User: The target is a DUF3081 domain-containing protein from Ferrimonas: MSERIDVAPALHAVQLVIENGEVCPQGYKFEGFVADSDNDGYNVSLSHGAVELSIGFHNAYTLKSPNDAATERFLDCINQLLAGKKQGWVSH

My starting nanobody is: QVQLQESGGGLVQAGGSLRLSCVASGRGLVLHRDVWFRQAPGKERKFVAAIIFSLPMYAESVKGRFTISRDNAKNTVHLQMNSLKPEDTAVYYCHSEDIDTGEYYWGKGTQVTVSS

Folding the sequences together gives this model.
């Protein structure tokens, strides 16, 4: 994980969490994700498990993650969420 | 090639309302992140409100008084400003970002003057 994270997938995931999620004290919850905005209103955050990504303007971001493996799982979870939206959500 | 043009500024009495618009031209795609900033004389440009997709966000100083909205069909972002105060006096700038390409744009600004 030496490369800059592409924040665009994470921002699309924020949209899905807000649109489909439940309101909670931390923001919006959906499929294990929590999305929120800060008090100044220009950063958004997306968290899943132990990983939190805070995204500002012009692709600026801060990542809080215990290790690279957790970061990879977080990014994979984002891609899985986005793939589920494209295929539609199936009730079982 | 994207140009942003603000409109709707002017002189208004305290307690009054104004509606700002920011129209994007020269692009075929809707920008995903739209922001209003303002700059009072002699001060830094400050965040006012943003809309990312459908999520509006506000600076604490304007919550409950200002409402941001986007009309994707017209490539236009609005800022409805109610209960205006003299401290809202500033040049208001729109800023738009395409989150997929990382391209971003600034408008030229529109003056809002709120008299007491």
């Amino acid at each position: 994980m030496s490369e800059r994270i592409d924040v665009a997938p994470a921002l699309h995931a924020v949209q899905l969490v807000i649109e489909n999620g439940e309101v909670c004290p931390q923001g919006y919850k959906f499929e294990g994700f929590v999305a929120d905005s800060d008090n100044d209103g220009y950063n958004v955050s997306l968290s899943h498990g132990a990983v939190e990504l805070s995204i500002g303007f012009h692709n600026a971001y801060t990542l809080k993650s215990p290790n690279d493996a957790a970061t990879e799982r977080f990014l994979d979870c984002i891609n899985q969420l986005l793939a589920g939206k494209k295929q539609g959500w199936v009730s079982h | 090639q994207v140009q942003l043009q603000e409109s709707g500024g002017g002189l208004v009495q305290a307690g009054g309302s104004l509606r700002l618009s920011c129209v994007a031209s020269g692009r075929g795609l809707v920008l995903h992140r739209d922001v209003w900033f303002r700059q009072a004389p002699g001060k830094e440009r400050k965040f006012v409100a943003a809309i990312i997709f459908s999520l509006p966000m506000y600076a604490e100083s304007v919550k409950g008084r200002f409402t941001i909205s986007r009309d994707n069909a017209k490539n236009t972002v609005h800022l409805q400003m109610n209960s205006l105060k003299p401290e809202d006096t500033a040049v208001y700038y729109c800023h738009s970002e395409d989150i997929d390409t990382g391209e971003y744009y600034w408008g030229k600004g529109t003056q809002v003057t709120v008299s007491s």

Where is the site?

Expert: It spans the target's helical face from Val7 to Glu19, strand residues including Val44 and Phe57, and adjoining loops. Numbering is sequential along each chain, not an antibody scheme. All structures and outcomes here are computed, not measured. Mutated residues are the binder's and their partners the target's; the reference is the best design so far.

User: Evaluate V35F, H95Y and I99Y. Val35 touches target Phe57, His95 hydrogen-bonds to His58, and Ile99 meets Leu11 and His12.

Expert: This variant probably underperforms the reference. No reliable placement emerges; three larger rings may crowd the interface.

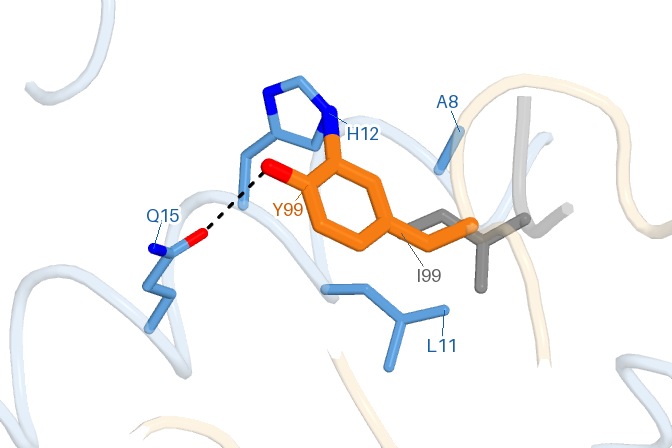
I99Y near target Leu11 and His12, with old side chains gray, new ones orange and target residues blue. These views use one predicted model apiece and draw its polar contacts as dashes; the text follows the consensus of the predictions, so the two can differ.

User: Are S54V, L55D and E97N predicted to strengthen binding? Ser54 has no steady partner, Leu55 touches target Ile18, and Glu97 hydrogen-bonds to His58's backbone.

Expert: No, predicted binding is weaker, and the pose is uncertain. Burying aspartate against nonpolar Ile18 could be costly.

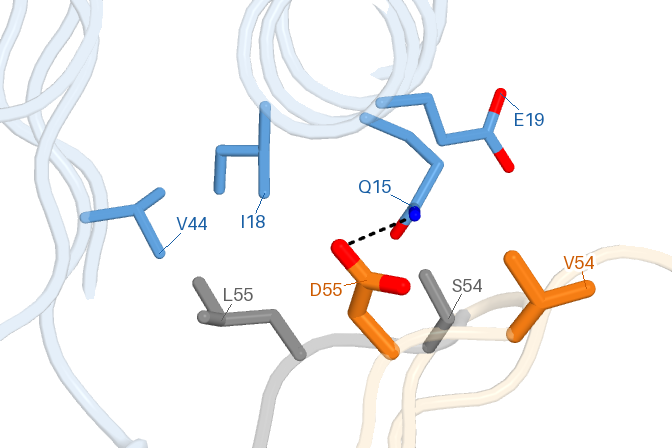
L55D and S54V near target Gln15, Ile18 and Glu19.

User: Should I prioritize Y58F, I99N and D100I? Tyr58 grazes target Asn39, Ile99 contacts Leu11 and His12, and Asp100 hydrogen-bonds to His12.

Expert: No, expected binding falls, with no dependable pose. Polar asparagine may suit Leu11 poorly.

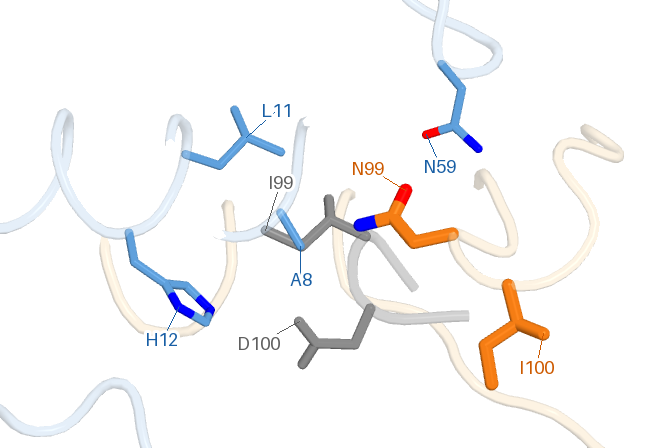
I99N and D100I near target Leu11 and His12.

User: Evaluate M57L, E97D and I99V. Met57 touches target Ser37, Gly41 and Val44; Glu97 holds His58's backbone; Ile99 meets Leu11 and His12.

Expert: This probably outperforms the reference and replaces it. Leu57 keeps only Ser37, Asp97 retains the backbone bond, and Val99 contacts Ala8 and Leu11. Binder Ser54 gains a hydrogen bond to Gln15, while Asp100 loses its bond to His12. Shorter side chains may seat the helix better.

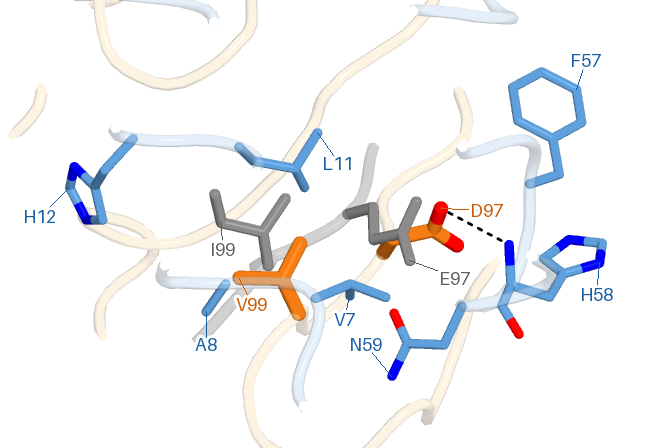
I99V and E97D near target Ala8, Leu11 and His58.

User: Are R33W, V35T and L55I predicted to strengthen binding? Arg33 hydrogen-bonds to the backbone of target Tyr42 and Gly56, Val35 touches Phe57, and Leu55 meets Gln15 and Ile18.

Expert: No, binding appears weaker in the prediction. Trp33 reaches Leu11, Tyr42, Ile55 and Gly56, but Thr35 has no steady partner, and both Ile55 and Ser54 of the binder lose Gln15. Those losses may outweigh the ring's packing.

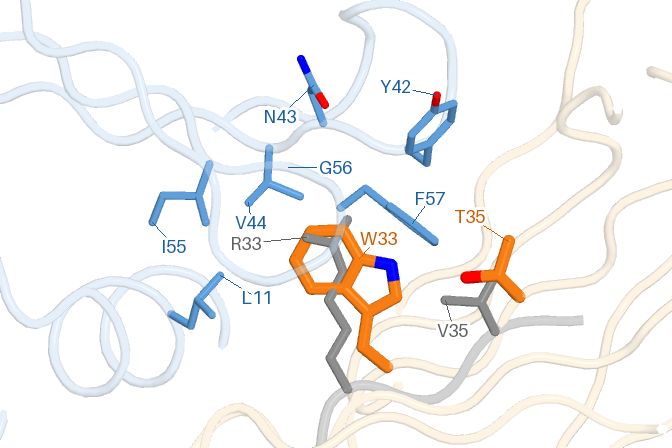
R33W and V35T near target Leu11, Ile55 and Phe57.

User: Should I prioritize S54Q, G102S and Y104D? Ser54 hydrogen-bonds to target Gln15 and Glu19, Gly102 brushes Asn59, and Tyr104 rests against His58.

Expert: No, predicted binding falls sharply, without a settled pose. Glutamine may be too long for serine's bonds, and aspartate offers His58 no ring.

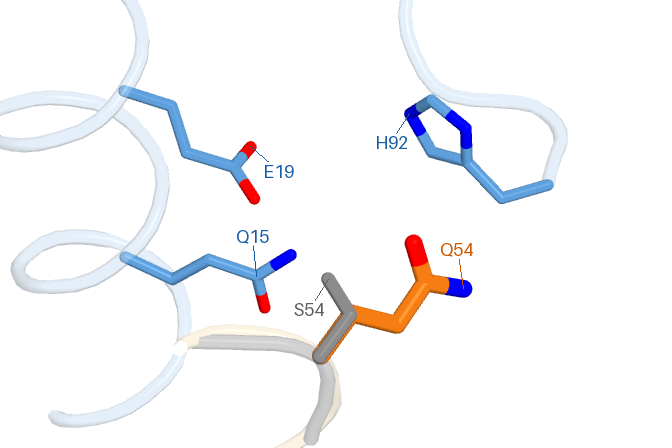
S54Q near target Gln15 and Glu19.

User: Evaluate R33L, S54V and G102S. Arg33 bonds to the target backbone, Ser54 to Gln15 and Glu19, and Gly102 skims Asn59.

Expert: This probably underperforms the reference. The binder shifts, and Leu33 and Val54 make only glancing contact. Ser102 hydrogen-bonds to Asn59, apparently too little compensation for the lost polar anchors.

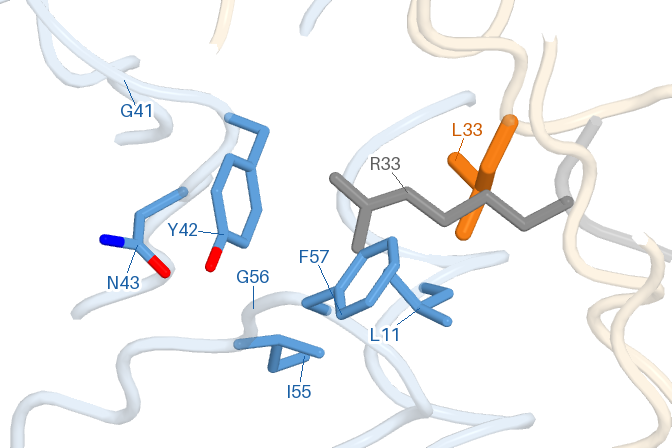
R33L near target Leu11, Tyr42 and Gly56.

User: Are F53T, S54E and Y104S predicted to strengthen binding? Phe53 covers target Leu11, His12 and Gln15; Ser54 bonds to Gln15 and Glu19; Tyr104 touches His58.

Expert: No, predicted binding is much weaker, with no reliable placement. Two rings disappear, and Glu54 could repel Glu19.

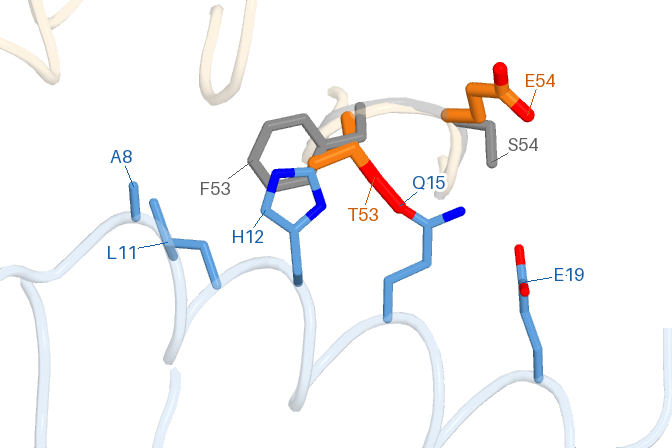
F53T and S54E near target Leu11, Gln15 and Glu19.

User: Should I prioritize D97E, D98L and Y104I? Asp97 holds target His58's backbone, Asp98 grazes Asn59, and Tyr104 leans on His58.

Expert: No, expected binding drops steeply, and the pose is unresolved. Changing both partners of His58 may unsettle that loop.

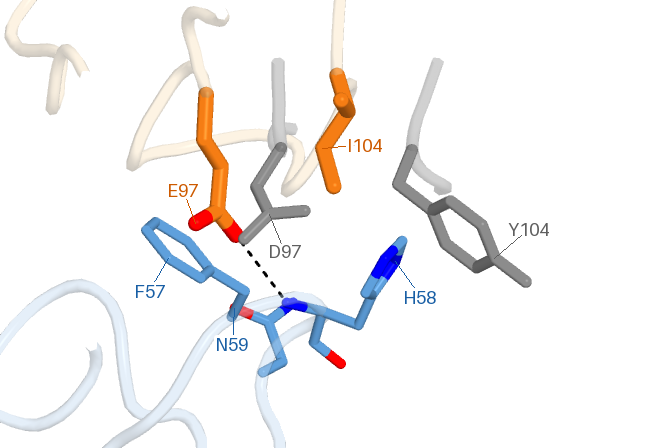
D97E and Y104I near target His58.

User: Evaluate A59L, H95Y and V99H. Ala59 brushes target Asn39, His95 hydrogen-bonds to His58, and Val99 contacts Ala8 and Leu11.

Expert: This probably underperforms the reference by far, with no trustworthy pose. Rings at 95 and 99 again come together, so crowding at either is plausible.

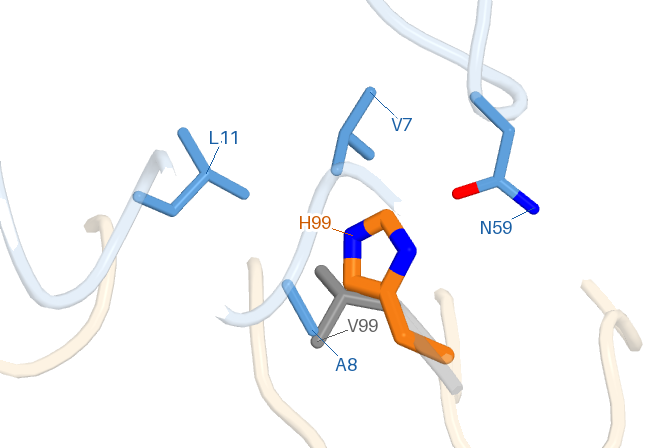
V99H near target Ala8 and Leu11.

User: Are R33W, Y58A and D100Y predicted to strengthen binding? Arg33 bonds to the target backbone and touches Phe57, Tyr58 has no steady partner, and Asp100 skims Ala8.

Expert: Yes, predicted binding is much stronger, making this the reference. Trp33 spans Leu11, Val44, Ile55, Gly56 and Phe57, Tyr100 lies against Ala8, and Ala58 stays unengaged. Covering that nonpolar patch plausibly helps, though R33W's earlier showing suggests its companions matter.

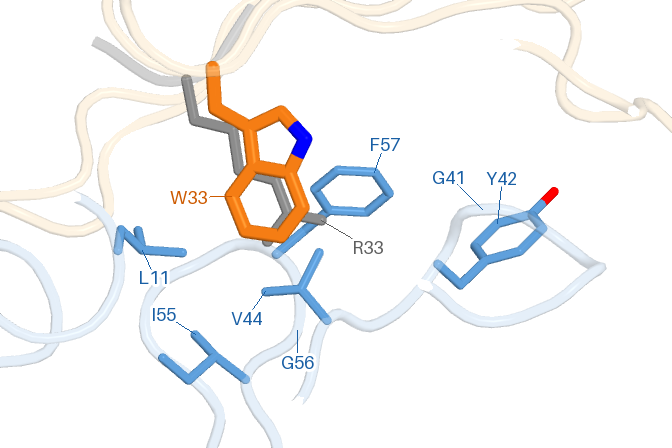
R33W near target Leu11, Val44, Ile55 and Phe57.

User: Should I prioritize V35I, F53W and Y100H? Val35 touches target Phe57, Phe53 meets Leu11 and His12, and Tyr100 covers Ala8.

Expert: No, predicted binding falls sharply. Ile35 and Trp53 keep the same partners, while His100 hardly reaches Ala8. The contacts explain little of so large a drop.

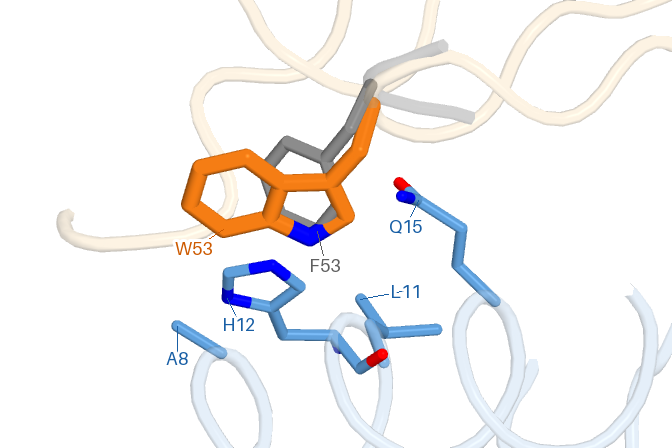
F53W near target Leu11 and His12.

User: Evaluate W33I, I52W and Y100Q. Trp33 fills the nonpolar patch, Ile52 touches target Leu11, and Tyr100 meets Ala8.

Expert: This probably underperforms the reference badly. Trp52 takes over the patch, Ile33 keeps only Phe57, and Gln100 grazes the helix. The binder shifts, so a relocated ring may compromise the surrounding fit.

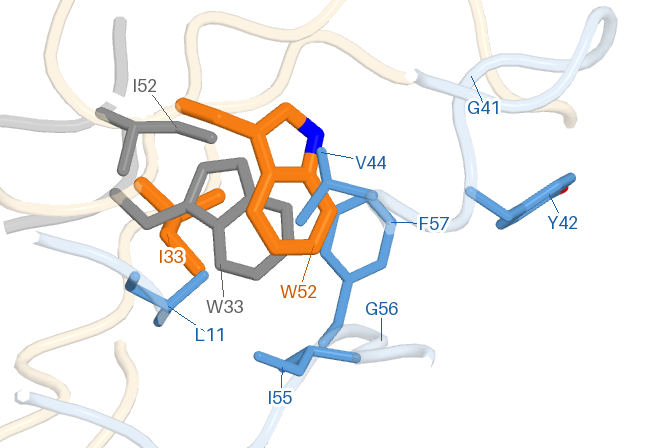
I52W and W33I near target Leu11, Val44 and Phe57.

User: Are W33R, D97E and V99L predicted to strengthen binding? Trp33 covers the patch, Asp97 contacts target Phe57 and His58, and Val99 touches Ala8 and Leu11, its backbone bonding to Asn59.

Expert: No, modelled binding is far weaker. Arg33 bonds to Gly56's backbone but abandons Leu11, Val44 and Ile55; Glu97 loses Phe57, and Leu99 the Asn59 bond. Reduced nonpolar burial likely contributes.

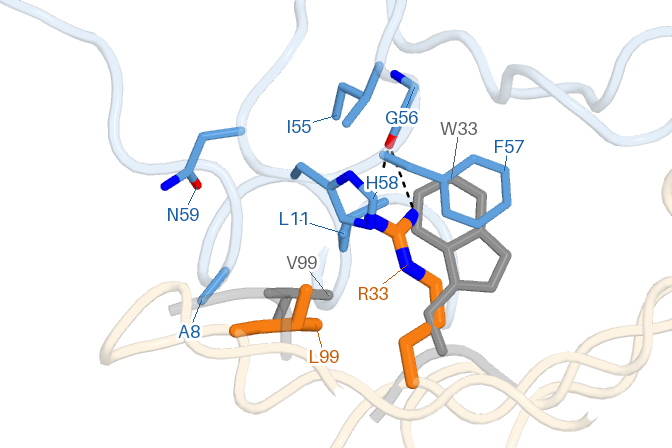
W33R and V99L near target Leu11, Gly56 and Phe57.

User: Should I prioritize L29I, L31R and I52V? Neither leucine has a steady partner; Ile52 touches target Leu11.

Expert: No, expected binding falls. Ile29 and Arg31 stay unengaged, Val52 only skims Leu11 and Gln15, and binder Leu57 loses Ser37. Looser packing may be responsible.

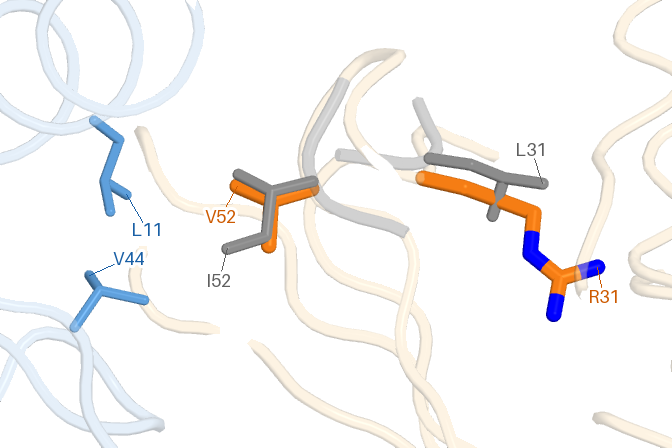
I52V and L31R with target Leu11 and Val44.

User: Evaluate W33I, V35F and Y104H. Trp33 occupies the patch, Val35 touches target Phe57, and Tyr104 meets His58.

Expert: This probably underperforms the reference by a wide margin, with no settled pose. Isoleucine may underfill the patch while phenylalanine crowds Phe57.

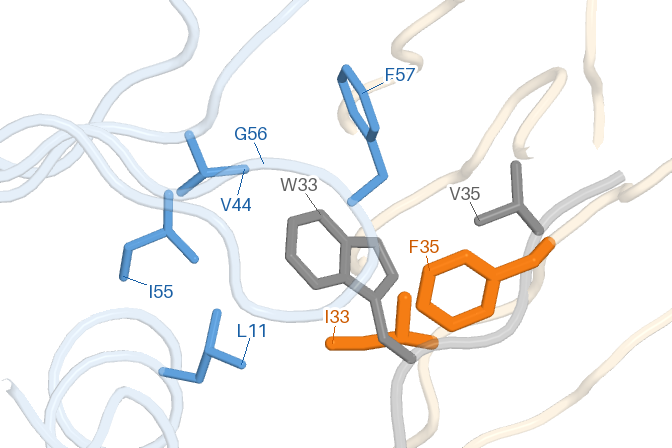
W33I and V35F near target Val44 and Phe57.

User: Are H32D, V35T and Y104H predicted to strengthen binding? His32 has no steady partner, Val35 contacts target Phe57, and Tyr104 touches His58.

Expert: Yes, predicted binding is stronger, so this becomes the reference. Asp32 stays unengaged, Thr35 brushes Phe57, and His104 keeps His58. That target histidine gains a hydrogen bond to binder Gly102's backbone but loses one to His95. A smaller ring may let the loop settle, though no mutation is isolated.

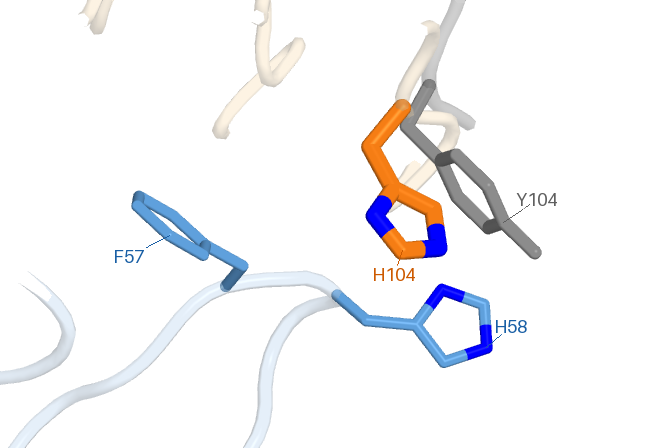
Y104H near target Phe57 and His58.

User: Should I prioritize W33N, L55I and Y100F? Trp33 spans the patch, Leu55 touches target Gln15 and Ile18, and Tyr100 covers Ala8.

Expert: No, predicted binding drops steeply, and placement is uncertain. Small, polar asparagine probably cannot replace tryptophan's broad surface.

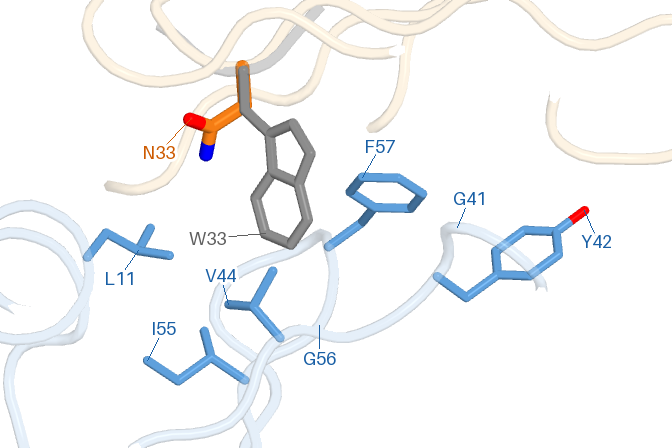
W33N, overlaid on the reference pose, near target Leu11, Val44 and Phe57.

User: Which design is best overall?

Expert: The one carrying H32D, R33W, V35T, M57L, Y58A, E97D, I99V, D100Y and Y104H. It has a confident modelled interface and is predicted to bind far better than the start: QVQLQESGGGLVQAGGSLRLSCVASGRGLVLDWDTWFRQAPGKERKFVAAIIFSLPLAAESVKGRFTISRDNAKNTVHLQMNSLKPEDTAVYYCHSDDVYTGEHYWGKGTQVTVSS

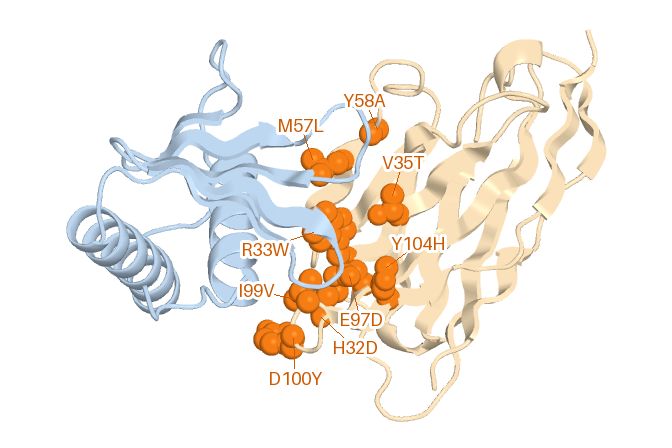
The whole final complex, with the target pale blue, the binder pale orange and changed side chains as orange spheres.

User: What does this target want from a binder?

Expert: The predictions favor a large aromatic, Trp33, over target Leu11, Val44, Ile55, Gly56 and Phe57, flanked by binder framework residues Phe37 and Phe47. Along the target helix, they favor nonpolar packing from Phe53, Leu55, compact Val99 and Tyr100, with small, polar Ser54 bonding to Gln15 and Glu19. At the target's His58 and Asn59, they favor short Asp97, a ring such as His104, and backbone hydrogen bonds from Val99 and Gly102.

They disfavor shrinking binder Trp33, replacing Ser54 or Leu55, adding bulk at 35, 95 or 99, and removing the ring at 104. Because the mutations come in groups, each preference remains an inference.